Substitutions in a minibinder against RNA polymerase sigma-70

The target was RNA polymerase subunit sigma-70 from Planctomycetia, possibly a single domain of it.

Target sequence: MNRHDEFENAISAHWADIVRLGILMFADETEAEEVAQQTFFKAYTAWDSFEGRASVRTWLFRIAVNVCRRNLTTRKRFQGERLEHQIELAHPETDPREIQMQEKVRQALEQVAPPHRLILTLFCIEGMKHQEIAKIFDVPEGTVWSRLHKAKQELKKAFHTIED

Starting minibinder sequence: MSEEEKEKSIFEKFGIGIALDALLFAIFYDNDEEQQKKPKELRFIEDPRELRIKIYENTLENLEKGPEDEKIKKVAEEVKKILKELKK

Predicted structure:
């Protein structure tokens, strides 16, 4: 109805998705929540300028990706120093073998370069099409295809090097 | 804050387990056209257990289509064990 209600709906609909992106990128719940806060603060200040050329979801992820990129360039420490203490792997209903497989994938993802981690998250987890990702990264769609291919190979290689 | 009420895991709050399962599917799925079809089918599955079953079934299918490789066979055996437990 009005634009303030639309923005509040966007927060409700997409907050958890943006936090998930941050967790997969930084392996730290606090930093992931800061990514979401920064994303929605920037989205709020630009909301009146948003003309709907992309979906609200794609637009928000574009902001979130840029926040992640900025945060990666300002970090002084390797991401891995806090990983083991911040991530709880157990889900009450999950089989121990499934937890081991999920942990293996998580460890492999940490070995993937951050730009490839971003594209994997958008494509494989958030279900975005190549065209949407091209808009988010501001690159030709063909570049998205080649980067995604490289990212998948990097993840697969890392996965095969992780001890069981 | 009470230790008794143990905060929800990050996995429960933000669906990290399902996300990691989706990445497992992606590393063994090379056909982009099939990749587009599979996410569409998964959208209709709201039950988390059924979704996990479908993800692992698709992963196994792709592992078995792939080249013969001892590491791939090892992953396929683990996926079969996971599927067996999920289908109980």
């Amino acid at each position: 109805m009005n634009r303030h209600d639309e923005f509040e709906n966007a927060i409700s609909a997409h907050w958890a998705d943006i936090v998930r992106l941050g967790i997969l990128m930084f392996a730290d719940e606090t930093e992931a929540e800061e990514v979401a806060q920064q994303t929605f603060f920037k989205a709020y200040t630009a909301w009146d300028s948003f003309e709907g050329r992309a979906s609200v979801r794609t637009w928000l992820f574009r902001i979130a990706v840029n926040v992640c990129r900025r945060n990666l360039t300002t970090r002084k420490r390797f991401q891995g120093e806090r990983l083991e203490h911040q991530i709880e792997l157990a889900h009450p209903e999950t089989d121990p073998r499934e937890i081991q497989m999920q942990e293996k994938v998580r460890q492999a993802l940490e070995q993937v370069a951050p730009p490839h981690r971003l594209i994997l998250t958008l494509f494989c987890i958030e279900g975005m099409k190549h065209q949407e990702i091209a808009k988010i990264f501001d690159v030709p769609e063909g570049t998205v295809w080649s980067r995604l291919h490289k990212a998948k190979q990097e993840l697969k290689k890392a996965f095969h090097t992780i001890e069981d | 804050m009470s230790e008794e009420e143990k905060e929800k895991s990050i996995f429960e709050k933000f669906g990290i387990g399902i996300a990691l399962d989706a990445l497992l599917f992606a590393i063994f799925y090379d056909n982009d056209e099939e990749q587009q079809k599979k996410p569409k089918e998964l959208r209709f599955i709201e039950d988390p257990r059924e979704l996990r079953i479908k993800i692992y079934e698709n992963t196994l299918e792709n592992l078995e289509k792939g080249p013969e490789d001892e590491k791939i066979k090892k992953v396929a055996e683990e996926v079969k064990k996971i599927l067996k437990e999920l289908k109980k």

All structures and outcomes here were computed predictions, and none was measured in an experiment.

The first design made the substitution L24W in the binder's third helix and was computed to be neutral. The binder could not be placed reliably on the target with either leucine or the larger tryptophan, so there were no contacts to compare. The starting sequence was kept.

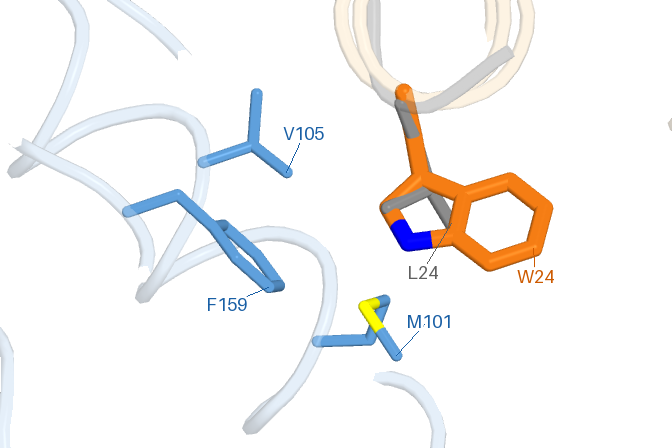
L24W is shown with target Met101, Val105 and Phe159, the old side chain in gray, the new one in orange and the target residues in blue. Here and below, any dashes link polar atoms that lie close in one sampled model; only those that persist from model to model count as bonds in the text.

Pairing I10V with K74N made no appreciable computed difference. These substitutions shortened a nonpolar side chain in the binder's second helix and removed a positive charge from its sixth. The binding arrangement remained uncertain, and neither was carried forward.

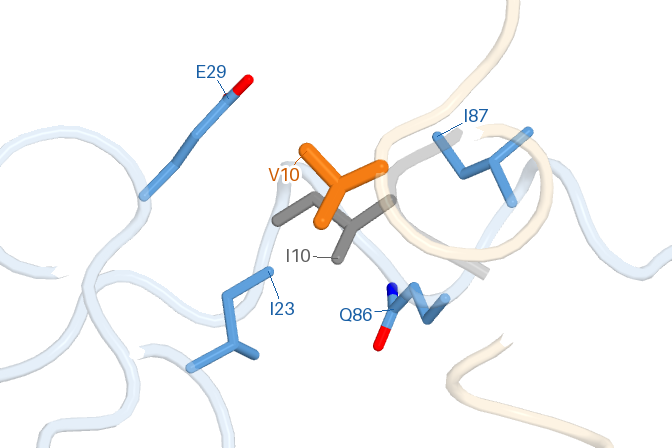
I10V is shown with target Ile23, Glu29, Gln86 and Ile87.

The design combining I27M and K71H was computed to be strongly favorable. The binder now took up a defined position, with its Met27 against target Val105, Leu155, Lys156 and Phe159, and its His71 against target His160. Methionine is longer and more flexible than isoleucine and may have fitted this largely nonpolar patch better, although the gain could not be assigned to either substitution alone. Both were kept in what became the best design so far.

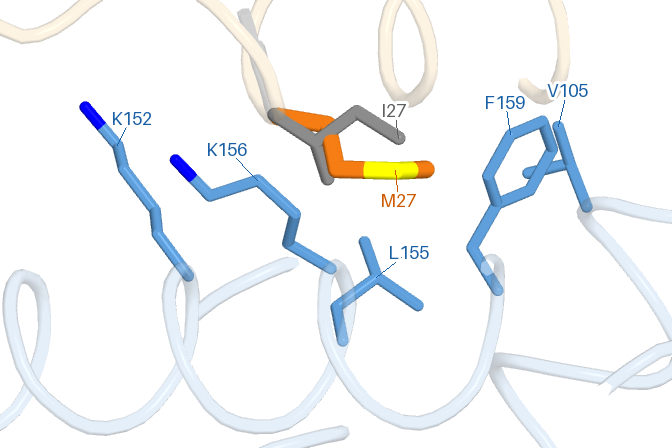
I27M is shown with target Val105, Lys152, Leu155, Lys156 and Phe159.

E85R, a charge reversal in the sixth helix, was computed to be neutral. Binder Glu85 had formed a salt bridge with target Arg97 while lying against the like-charged target Asp95. Arginine only grazed target Arg97 and Glu98. Giving up an attraction and a repulsion together may have left the balance unchanged, and glutamate stayed.

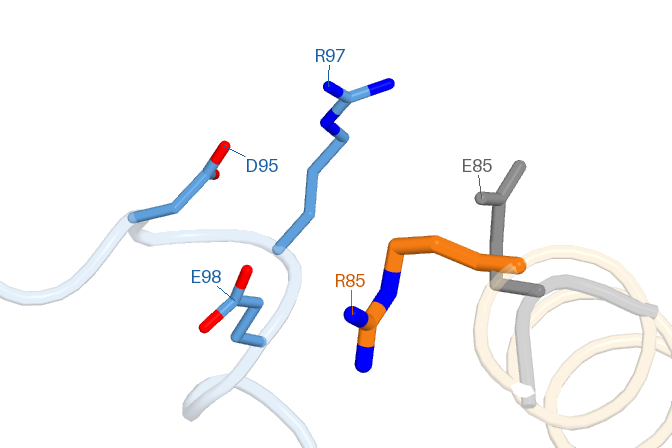
E85R is shown with target Asp95, Arg97 and Glu98.

Together, G15R and D21Y were computed to be strongly unfavorable. Binder position 15, in a loop, made only slight contact with target Arg20 as either residue. Binder Asp21 had hydrogen-bonded to target Gln102, despite sitting near the negative target Glu98. Tyrosine touched both but lacked that bond, and the backbone of binder Gly17 also lost its bond to target Gln102. The cost may have come from these lost bonds, from replacing a flexible loop glycine, or from both. The pair was discarded.

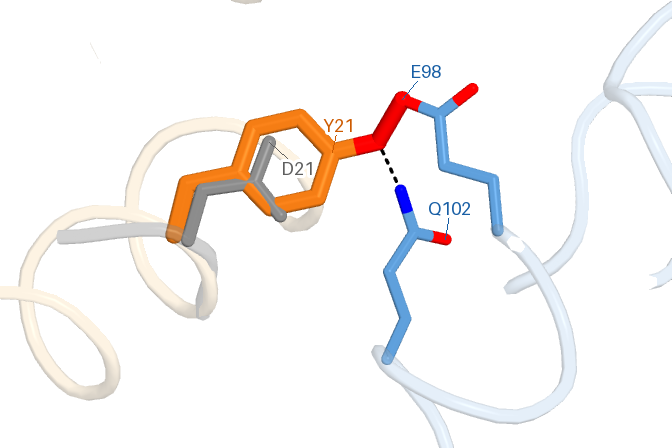
D21Y is shown with target Glu98 and Gln102.

For I16Q, in the third helix, the computed effect was highly unfavorable. Binder Ile16 had rested against target Arg20 and Ile23, and with glutamine the binder no longer had a dependable placement. A polar amide was probably a poor replacement for a branched hydrocarbon beside the target's isoleucine and the aliphatic stem of its arginine. Isoleucine was retained.

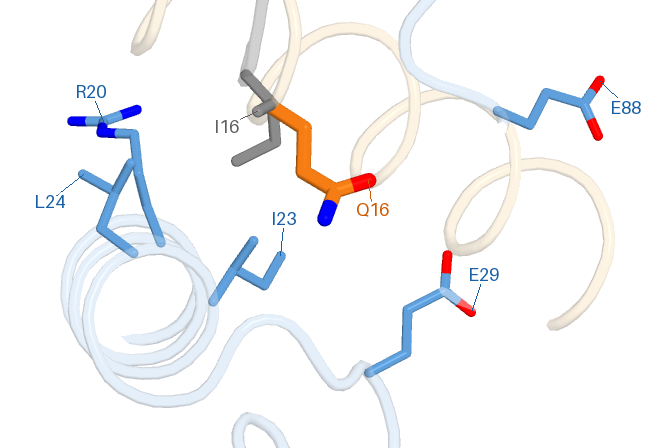
I16Q is shown with target Arg20, Ile23, Leu24, Glu29 and Glu88.

I16D, at the same position, was also computed to be strongly unfavorable and was dropped. Aspartate might in principle have paired with target Arg20, yet the complex again became ill defined. That both a neutral polar residue and an acidic one failed suggested that binder position 16 depended on nonpolar packing against target Arg20 and Ile23.

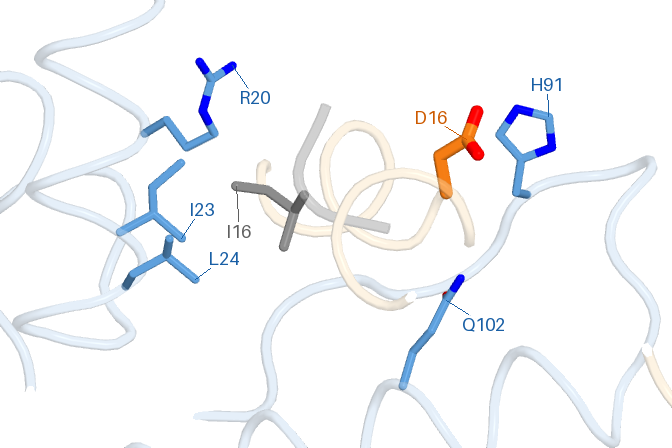
I16D, laid onto the earlier design's pose, is shown with target Arg20, Ile23, Leu24, His91 and Gln102.

A design carrying Q36L and Y56R was computed to be unfavorable by a large margin. Binder Leu36 kept the glutamine's contact with target Phe123 and added target Gly127. Binder Arg56 lay against target Glu98, as the tyrosine had, and formed a salt bridge with it, while the bridge between binder Glu85 and target Arg97 disappeared. These contacts did not readily explain so large a loss, but they showed that a new salt bridge need not improve a design. Neither substitution was kept.

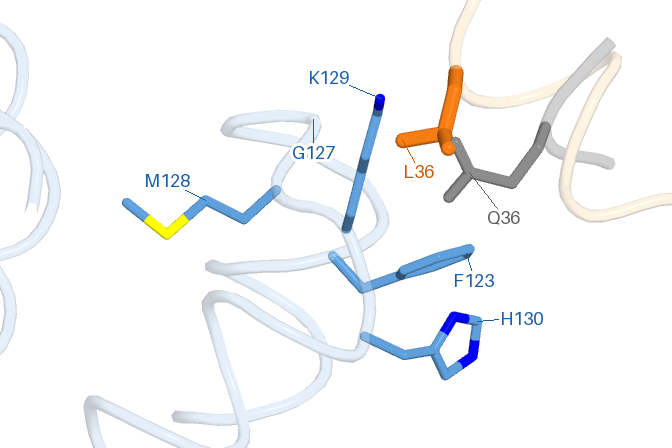
Q36L is shown with target Phe123, Gly127, Met128, Lys129 and His130.

I82K had a strongly unfavorable computed effect. From the sixth helix, binder Ile82 had nestled against target Arg97, Glu98 and Met101. Lysine found no lasting contact, the binder shifted, and its Tyr56 came away from target Glu98. Despite the charged residues nearby, this spot seemed to suit a nonpolar side chain that could lie along their carbon stems and the methionine. The best design so far kept its isoleucine.

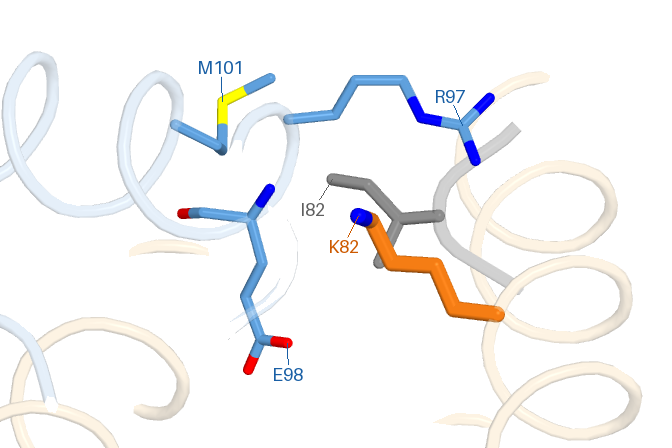
I82K is shown with target Arg97, Glu98 and Met101.

The combination of F14S and F28Q was computed to be highly unfavorable. Binder Phe14 had covered target Ala16, Val19 and Ile23, with a backbone hydrogen bond to target Arg20, while binder Phe28 had met target Lys156, Phe159 and His160. With both rings replaced by polar groups, no reliable complex was predicted. Lost hydrophobic packing was the likely cause, though this design could not show which ring mattered more. Both phenylalanines stayed.

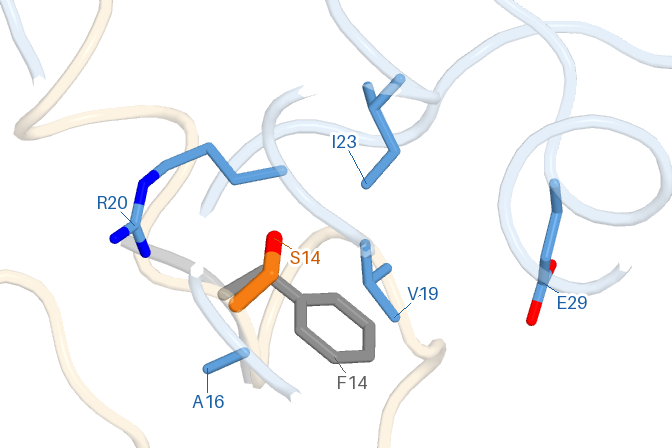
F14S is shown with target Ala16, Val19, Arg20, Ile23 and Glu29.

H71D was computed to be neutral. Aspartate touched target His160 just as histidine had, and binder Lys74 gained a salt bridge with target Asp164. Histidine itself therefore seemed unnecessary at binder position 71. That pointed toward I27M as the source of the earlier gain, although removing the original binder Lys71 could also have helped. The best design so far was unchanged.

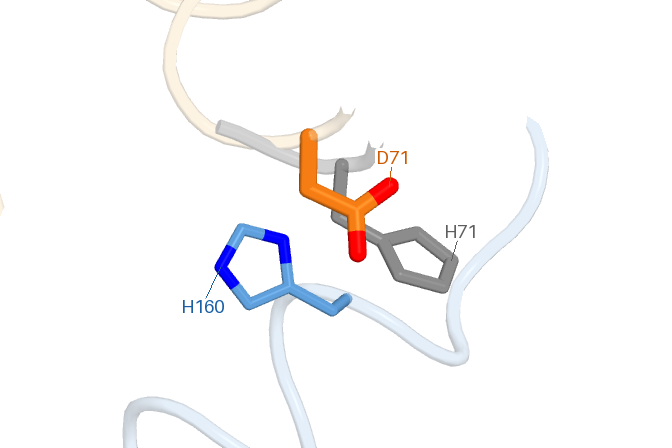
H71D is shown with target His160.

P39L, in the fourth helix, was computed to be strongly favorable. Binder Pro39 had made no consistent contact, whereas leucine reached target Cys124. Nearby, binder Asp32 gained a hydrogen bond to target His130, and binder Gln36 gained one to the backbone of target Phe123. Proline lacks the backbone amide hydrogen that a regular helix uses, so leucine may have both steadied this helix and supplied a nonpolar contact. P39L joined I27M and K71H in the best design so far.

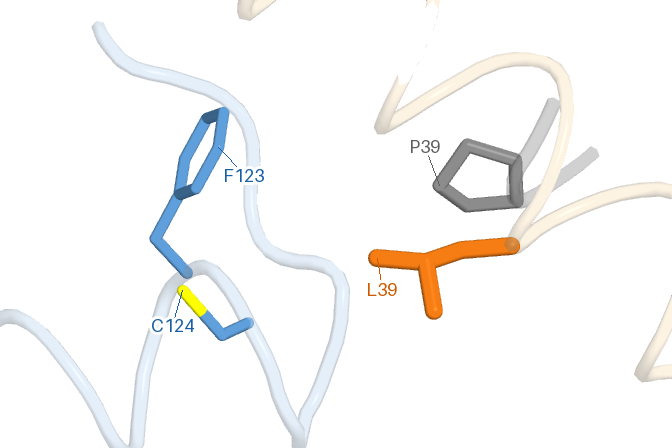
P39L is shown with target Phe123 and Cys124.

Introducing Q35Y with E85Q left the computed outcome about the same. Binder Gln35 had touched target Phe123 and hydrogen-bonded to target Lys152. Tyrosine kept the former contact but bonded instead to the backbone of target Cys124, against which it also lay. Binder Gln85 stayed beside target Asp95 without the glutamate's charge repulsion. These exchanges apparently brought no net advantage, and neither was adopted.

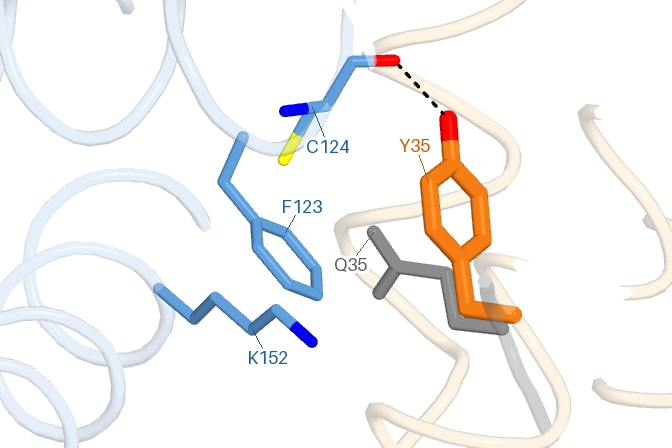
Q35Y is shown with target Phe123, Cys124 and Lys152.

On its own, Q36L was computed to be neutral and was not kept. Leucine gave up the glutamine's hydrogen bond to the backbone of target Phe123, preserved packing with target Phe123 and Gly127, and added target Lys129, while binder Leu39 lost touch with target Cys124. This tolerance implicated Y56R in the earlier loss from Q36L with Y56R, with the caution that the binder had since acquired P39L.

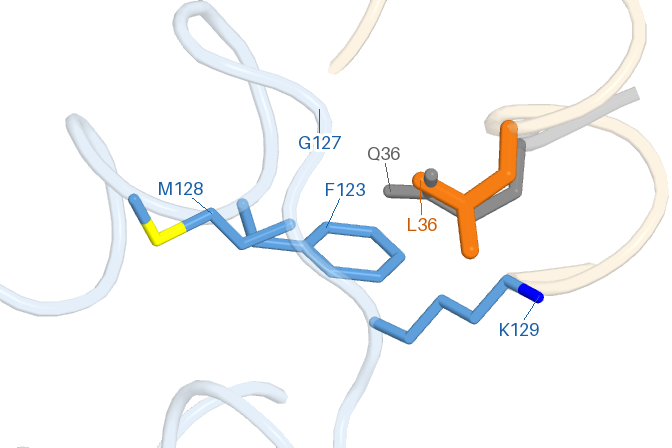
Q36L is shown with target Phe123, Gly127, Met128 and Lys129.

With I82V, the computed effect was negligible. The shorter valine still met target Arg97 and Glu98 but no longer reached target Met101, which binder Tyr56 now contacted. Set beside I82K, this suggested that nonpolar character mattered more than exact size at binder position 82. Isoleucine remained in place.

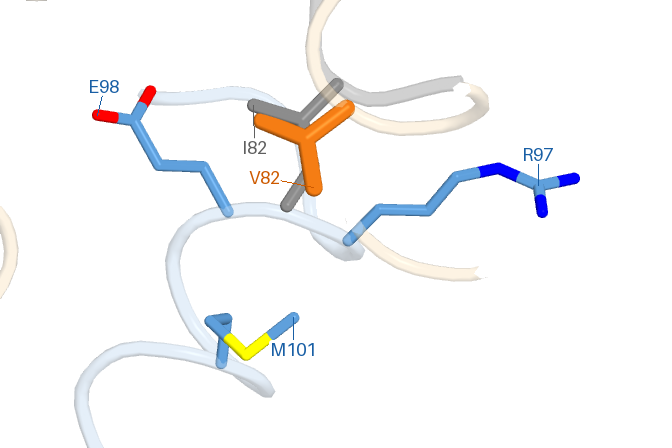
I82V is shown with target Arg97, Glu98 and Met101.

Y29N, in the loop between the third and fourth helices, was computed to be favorable. Both tyrosine and asparagine hydrogen-bonded to target Lys152 through their backbone, so the direct contact did not explain the gain. Elsewhere, the backbone of binder Ala26 gained a bond to target Lys152, binder Gln36 gained bonds to the backbones of target Gly127 and Met128, and binder Lys40 no longer sat close to the like-charged target Lys129. Asparagine suits turns and may have let the flanking helices settle more closely. It was carried forward into the best design so far.

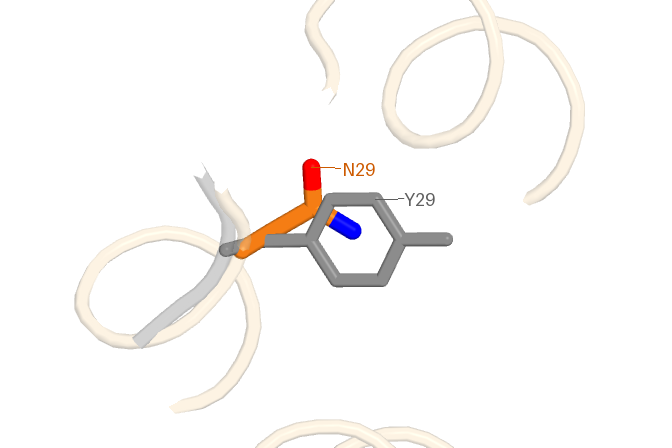
Y29N is shown with no target residue close enough to be drawn.

F14A was computed to be neutral and was not adopted. Alanine lost the ring's contacts with target Ala16, Val19 and Ile23, but touched target Arg20 and kept the backbone hydrogen bond to it. Binder Ile10 now reached target Val19 and binder Phe11 reached target Ile23, perhaps compensating. This made F28Q the likelier cause of the loss from F14S with F28Q, although serine is more polar than alanine and the binder had changed in between.

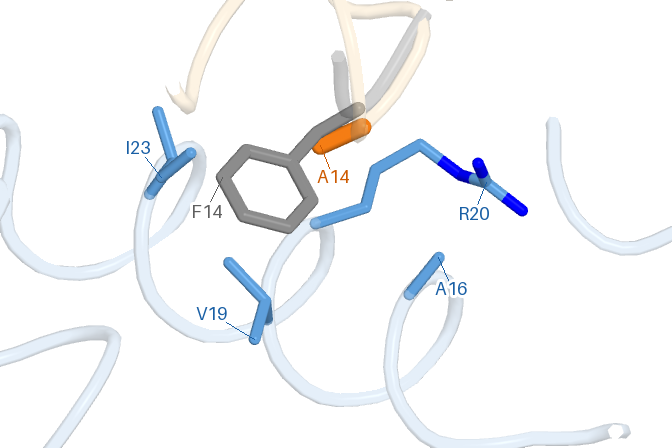
F14A is shown with target Ala16, Val19, Arg20 and Ile23.

The best design overall carried I27M, Y29N, P39L and K71H. It was computed to be far more favorable than the start, and its interface was predicted with confidence.

Final sequence: MSEEEKEKSIFEKFGIGIALDALLFAMFNDNDEEQQKKLKELRFIEDPRELRIKIYENTLENLEKGPEDEHIKKVAEEVKKILKELKK

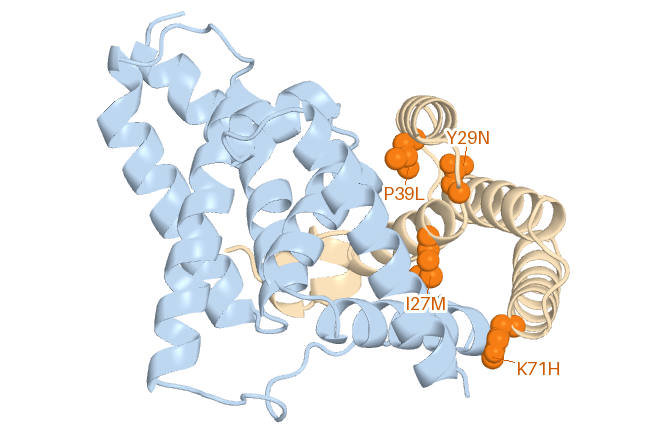
The whole final complex is shown with the target in pale blue, the binder in pale orange and the side chains that differ from the start as orange spheres.

Taken together, the predictions favored a binder with a nonpolar face on its third helix. Binder Leu20, Leu23, Leu24, Met27 and Phe28 covered the target surface around Val105, Leu109, Leu155 and Phe159. Around that core, the predictions favored isoleucine at binder position 16 against target Arg20 and Ile23, isoleucine or valine at position 82 against target Arg97 and Glu98, and leucine over proline at position 39 beside target Cys124.

Polar contacts completed the modelled interface: binder Gly17 and Asp21 bonded to target Gln102, and binder Asp32 engaged target His130 and Lys152. Asparagine was preferred to tyrosine at binder position 29, probably for its effect on the loop. Binder positions 14, 35, 36, 71 and 85 each accepted an alternative with little computed change.

The predictions argued most clearly against polar or acidic residues at binder position 16 and lysine at position 82, even with an opposite charge nearby on the target. They also cautioned against F28Q, Y56R and the pairing of G15R with D21Y, though less firmly, because none of those substitutions was tested alone.